Designing a minibinder against shikimate kinase

The target is shikimate kinase from a Candidatus Bathyarchaeota archaeon. Its site spans helices and loops, mixing hydrophobic patches with charged side chains, and faces a 74-residue, three-helix binder.

Target sequence: MEGSDLNIAIFGFMGVGKSSVGRLVAEALNMKFVDLDDTIVAAVGKGIPAIFRERGEAGFRELEKEVTGRITALKNVVIACGGGTVLDEDNLEALRGNCRMILLTADPKTILERVEINGDTRPLLGGEEKVEPITRLLRQRKTRYYEAADKVVDTSEKTQALVAREIIEYIAGVNE

Starting binder: SDDEYAEYAAGYLLRALIRAMKEGDTASAEELLEQFLDIIKDLVDGDEYEEFKEALEEFAEKHGLESIAARLRR

Predicted structure:
């Protein structure tokens, strides 16, 4: 039961393999695995776009902050979170205070390939097809992601096992 | 924040778009493509935006969606 006090947060853009890699890391390090988005969905019984539609941004952020606070208070967990999670300053501070922050990246072709595979094997939750138009200017997220990360792992053209191994090796080096 | 909503919206739009293209639902795919490109254009840098368009063009060609592939070449 090595690494019992270590938490690991894995984040990144959609399709980079956060949950799959996170499960492998958790298994290898004998840690628990938690997917933050799945936890929010399970708590409300609705997909995240539907939550935004019904409760607005403020309502979603309230739920996300509550779930993030509970999960980061745990010990010995690997947390897979959405890339959007770390863009909220309160969530980022909560995660960074208790977790090693691992950013996964992938090129767009890799992202599409992974979305194609997962979309074939997993049903979508209701409401995902109805997303409100976005009319506001967005700031460059890439810089904010890299600033949040303790370690960046490019997953392009790598197996999930190789990606997990890179994370595990990083964690072993940090814990010295 | 608005960046967090955009990130989630982009992800769900992409899944819906890929499904529509695989099913040959050209009308839905065209509408979802417009929405996805509008969001991703502001969410990523210009190089990543063009890489997404290239990846989507290849995917559209793979599934026989000529009108969509042609649109993405522009």
């Amino acid at each position: 039961m090595e690494g019992s006090d270590l938490n690991i947060a894995i984040f990144g853009f959609m399709g980079v393999g956060k949950s799959s890699v996170g499960r492998l890391v958790a298994e290898a390090l004998n840690m628990k695995f938690v997917d933050l988005d799945d936890t929010i969905v399970a708590a409300v019984g609705k997909g995240i776009p539907a939550i935004f539609r019904e409760r607005g941004e403020a309502g979603f952020r309230e739920l996300e902050k509550e779930v993030t606070g509970r999960i980061t208070a745990l010990k010995n967990v690997v947390i897979a979170c959405g890339g959007g999670t770390v863009l909220d300053e309160d969530n980022l501070e909560a995660l960074r205070g208790n977790c090693r922050m691992i950013l996964l990246t992938a090129d767009p072709k890799t992202i599409l390939e992974r979305v194609e595979i997962n979309g074939d094997t997993r049903p979508l939750l209701g409401g995902e097809e109805k997303v409100e138009p976005i009319t506001r200017l967005l700031r460059q997220r890439k810089t904010r992601y890299y600033e949040a990360a303790d370690k960046v792992v490019d997953t392009s053209e790598k197996t999930q096992a190789l990606v997990a191994r890179e994370i595990i090796e990083y964690i072993a080096g940090v814990n010295e | 924040s608005d960046d967090e909503y955009a990130e989630y919206a982009a992800g769900y739009l992409l899944r819906a778009l890929i499904r529509a293209m695989k099913e040959g639902d050209t009308a839905s795919a065209e509408e979802l493509l417009e929405q996805f490109l509008d969001i991703i254009k502001d969410l990523v840098d210009g190089d990543e935006y063009e890489e997404f368009k290239e990846a989507l063009e290849e995917f559209a060609e793979k599934h026989g969606l000529e009108s969509i592939a042609a649109r993405l070449r522009r």

Every structure and outcome here comes from computation, and none from an experiment. Each mutant is compared with the parent sequence, the best design so far. Target residues are marked as such; all others are the binder's.

1. Q: Suppose we introduce D2H and A55F. What happens to binding? A: Predicted binding falls sharply. In the parent, D2 forms a salt bridge with target R136, and A55, in helix 3, rests against target K109. The mutant has no reliable pose. Lost charge or added bulk could be responsible.

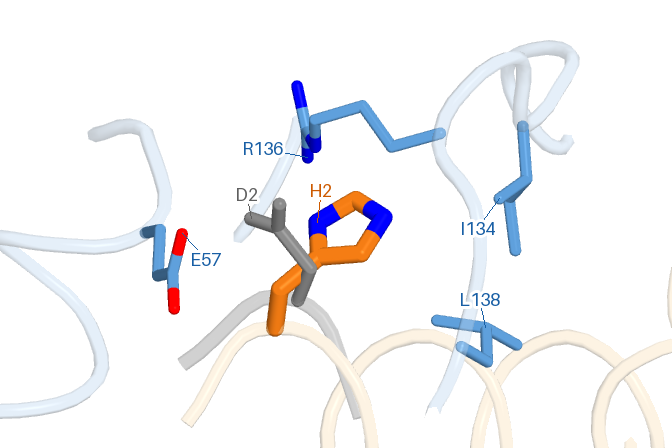
D2H overlaid on the parent's pose near target E57 and R136, with the old side chain gray, the new one orange and target residues blue. These views use one predicted model apiece and draw its polar contacts as dashes; some don't hold up in repeat predictions, and the text doesn't count them.

2. Q: Do Y12L, L43Q and A55G impair binding? A: Yes, predicted binding is severely impaired. Y12 normally lies against target I48 and P49, L43 against target F13 and L138, and A55 against target K109. The mutant cannot be placed confidently. Each substitution removes nonpolar surface, but their effects cannot be separated.

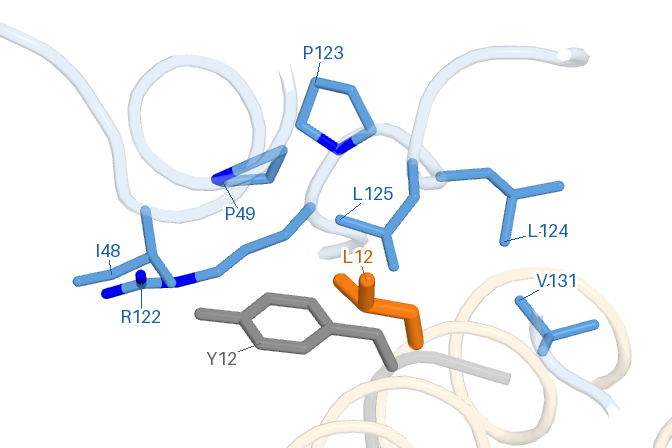
Y12L with target I48, P49 and V131.

3. Q: How would A9L change engagement with the target? A: It strengthens predicted engagement. In helix 1, A9 scarcely reaches target V131 and I134, whereas leucine packs against both, probably filling a hydrophobic gap. This mutant becomes the parent sequence.

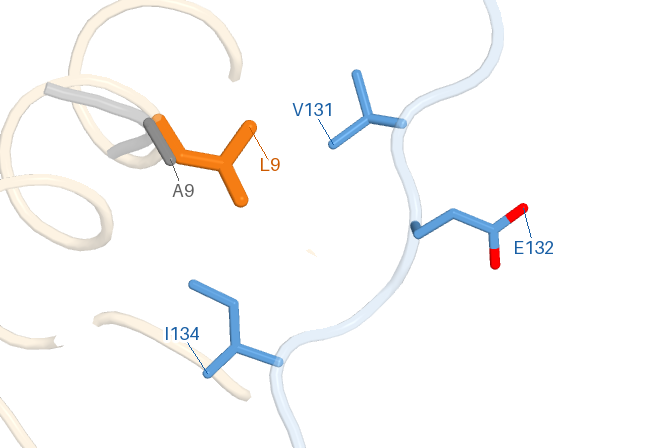
A9L with target V131, E132 and I134.

4. Q: Which binds more strongly, the parent or a mutant with Y5E, D42G and F52W? A: The mutant is predicted to be stronger. In helix 3, the larger W52 keeps target F13, P108 and L112 and adds target I111, which suits this hydrophobic patch. E5 keeps target F52 but loses target I134, and G42 gives up most contact with target L138. No substitution is isolated, and all three carry forward.

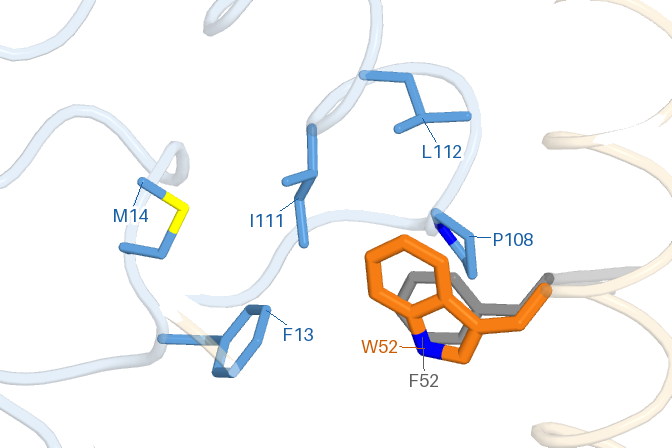
F52W with target F13, P108, I111 and L112.

5. Q: Does E4I damage binding? A: It does; predicted binding suffers. Isoleucine removes a negative charge near target E64 and D88 and gains contact with target F60 and R61, which looks helpful. However, A10 loses target F13 and R15 loses target M14, so the cost may lie further along helix 1.

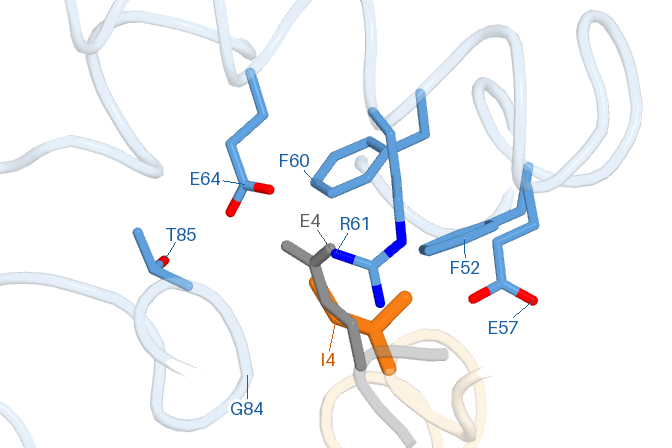
E4I with target F60, R61, E64 and G84.

6. Q: What happens to binding with E5P, E7D and G42A? A: Predicted binding drops steeply. The pose shifts, and the shorter D7 lacks E7's salt bridge to target R141 and hydrogen bond to target Y145. P5 still touches target F52, though proline may distort helix 1, while A42 remains peripheral. Lost reach at position 7 is a plausible but unisolated cause.

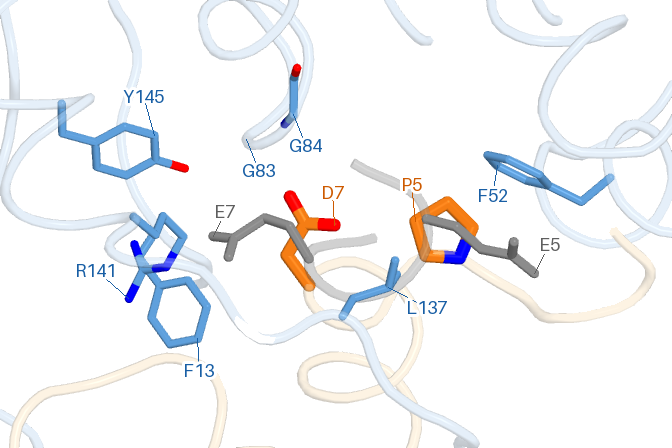
E7D and E5P with target F13, F52, R141 and Y145.

7. Q: Does E5Y impair binding? A: No; predicted binding is left intact. The restored tyrosine keeps target F52 and regains target I134 without clear benefit. The gain in mutant 4 therefore probably comes from F52W, D42G or both. The parent keeps E5.

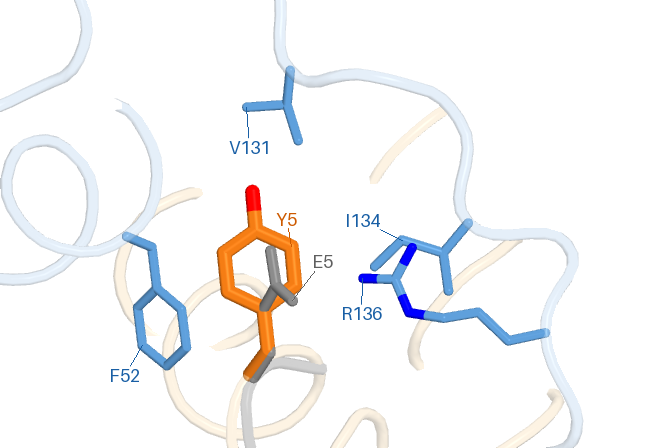
E5Y with target F52 and I134.

8. Q: How would A6L, D38Y and E48Q change engagement? A: They greatly weaken predicted engagement. In the parent, A6 sits against target L138, D38 grazes target I134, and E48 pairs with target R141. No dependable pose emerges for the mutant. Crowding, the loss of E48's charge, or both might explain this.

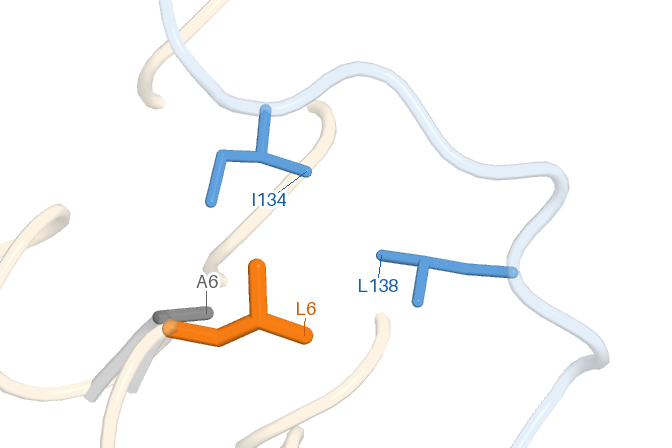
A6L with target I134 and L138.

9. Q: Which ranks higher, the parent or a mutant with D3E and F59M? A: The mutant appears stronger in the prediction. Flexible M59 keeps target E116 and also reaches target L112, extending helix 3's hydrophobic contact. E3 retains a hydrogen bond to the backbone of target R139 but loses D3's salt bridges to target R139 and R144. Both substitutions join the parent sequence.

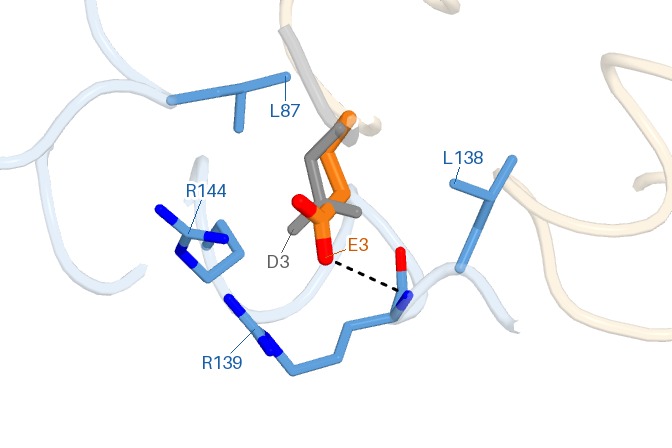
D3E with target L87, R139 and R144.

10. Q: Does E3D damage binding? A: It doesn't; predicted binding is stable. Aspartate restores the salt bridges to target R139 and R144, yet brings no clear gain. This points to F59M as the useful substitution in mutant 9. The parent keeps E3.

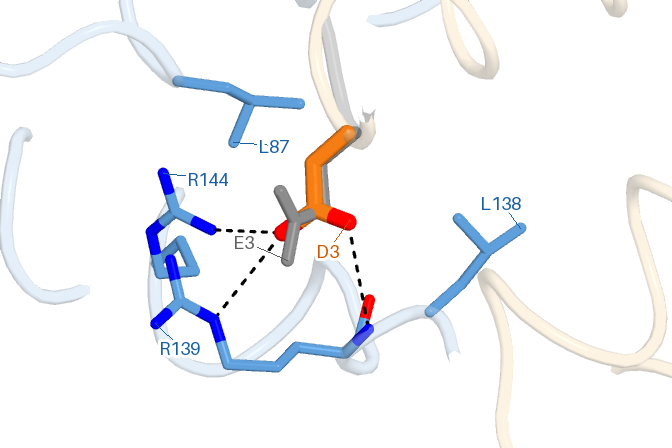
E3D with target L87, R139 and R144.

11. Q: Suppose we introduce A6R and E7R. What happens? A: Predicted binding decreases drastically, and the pose becomes uncertain. One arginine replaces the small A6 beside target L138, while the other reverses the charge that pairs with target R141. Crowding and repulsion are both plausible.

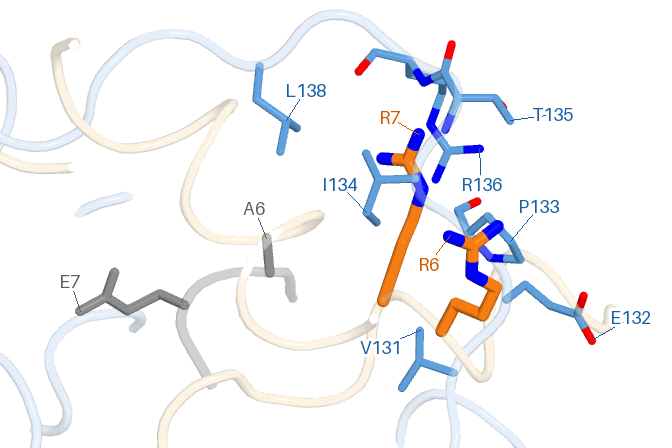
E7R and A6R overlaid on the parent's pose, with target I134, R136 and L138.

12. Q: Does G11S impair binding? A: No; predicted binding holds. G11, in helix 1, only brushes target F13 and M14. Serine settles against target M14, so there seems to be room for a side chain, with little to gain. The parent keeps G11.

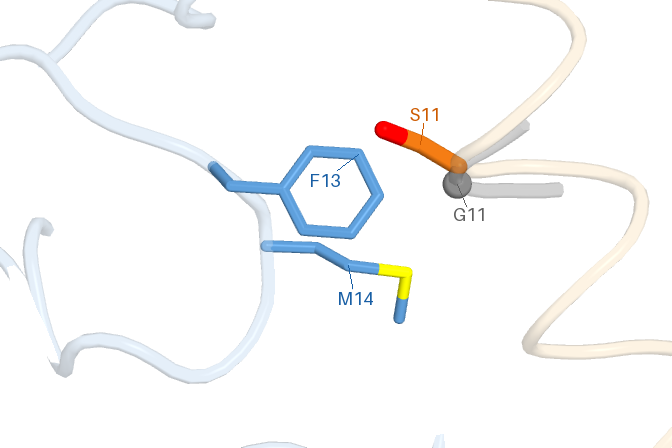
G11S with target F13 and M14.

13. Q: How would E51F change engagement? A: Predicted engagement is essentially unchanged. Glutamate and phenylalanine both lie against target P108, and the ring finds no new partner, suggesting that this helix 3 position is undemanding. E51 stays.

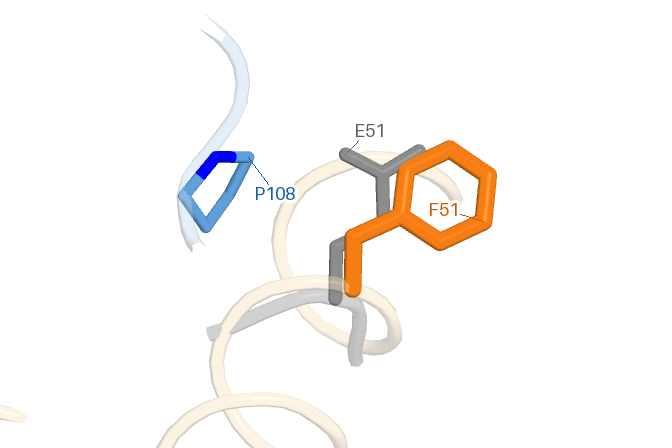
E51F with target P108.

14. Q: Which binds more strongly, G11E or the parent? A: Neither; their predictions look equivalent. Glutamate improves on glycine's slight contact, packing against target F13 and M14 and hydrogen-bonding to the latter's backbone. It also approaches the like-charged target D37, which may cancel the benefit. G11 stays.

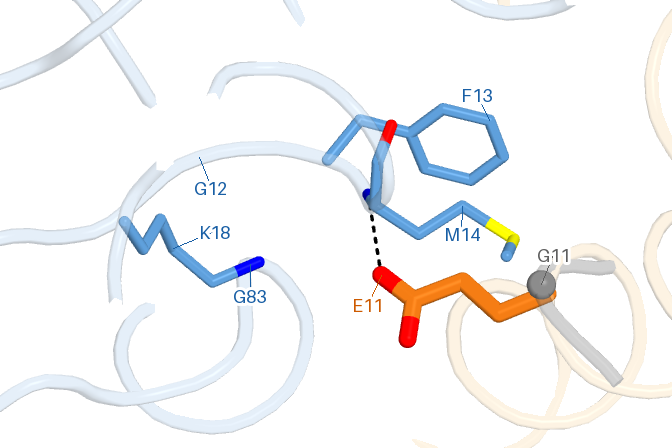
G11E with target F13, M14 and K18.

15. Q: Does V44E damage binding? A: It does; predicted binding suffers badly. In the loop after helix 2, both valine and glutamate only skim the target near its Q140, so local contacts do not explain the result. Further away, Y8 loses its hydrogen bond to target T85 and L9 loses target P49, hinting at an indirect effect.

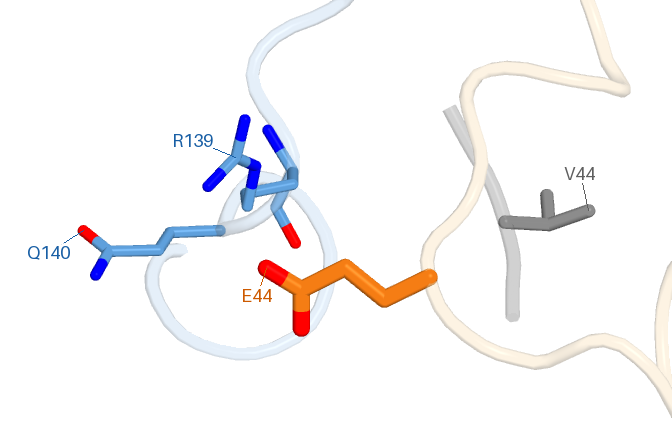
V44E, with the parent overlaid on the mutant's pose, near target R139 and Q140.

16. Q: What happens to binding with E7N, G11F and D45A? A: Predicted binding falls a long way. The binder shifts: N7 meets target T135 instead of target R141 and Y145, and F11 moves from target F13 and M14 to target L124, V131 and I134. A45 loses D45's faint contact with target Q140 and K142. Losing E7 fits mutants 6 and 11, but F11's bulk could also contribute.

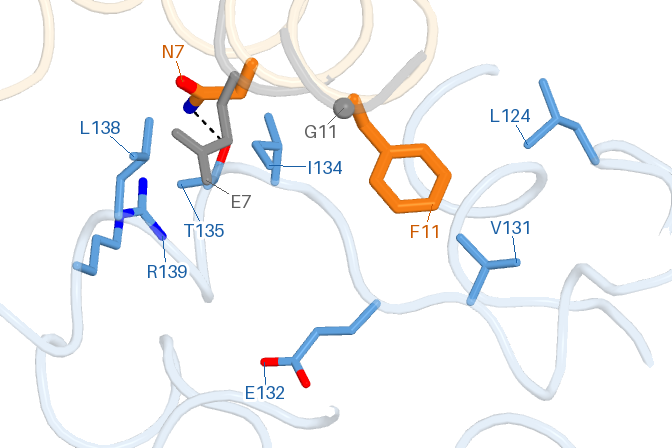
E7N and G11F, with the parent overlaid on the mutant's pose, near target L124, V131, I134 and T135.

17. Q: Does K22Q impair binding? A: No; predicted binding is preserved. Like lysine, glutamine at this helix 1 position lies against target E116 and hydrogen-bonds to its backbone, so the positive charge seems dispensable. K22 stays.

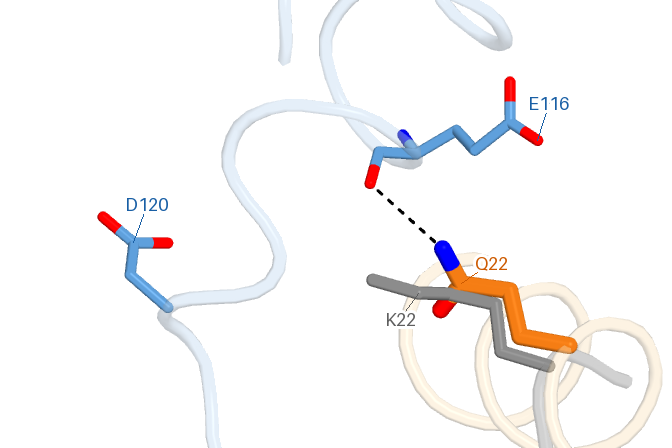
K22Q with target E116 and D120.

The best design is mutant 9, which carries D3E, Y5E, A9L, D42G, F52W and F59M. Its modelled interface is confident, and it is predicted to bind far better than the starting binder.

Final binder: SDEEEAEYLAGYLLRALIRAMKEGDTASAEELLEQFLDIIKGLVDGDEYEEWKEALEEMAEKHGLESIAARLRR

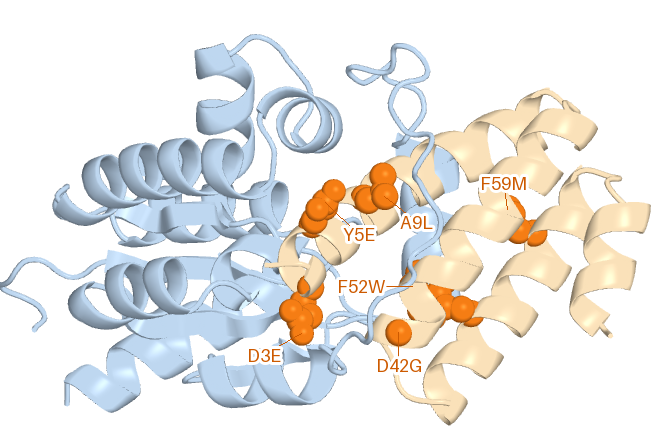
The final complex, with the target pale blue, the binder pale orange and side chains that differ from the start as orange spheres.

For this target, the predictions favor well-fitted hydrophobic side chains: leucine at binder position 9 against target V131 and P49, methionine at 59 against target L112 and, less certainly, tryptophan at 52 against target F13, P108, I111 and L112. They also favor keeping glutamate at 7, whose length and charge suit target R141 and Y145, although it is never changed alone. Beside it, Y8 lies against target I48 and F60 and hydrogen-bonds to target D37 and T85, but is untested.

Binder positions 3, 5, 11, 22 and 51 tolerate the single substitutions tried, and extra contacts there bring no clear predicted gain. The predictions argue against E4I and especially V44E. On evidence from combined substitutions only, they also discourage bulk at 6, changes at 55, proline at 5, and removing the acids at 2 and 48 that pair with target R136 and R141.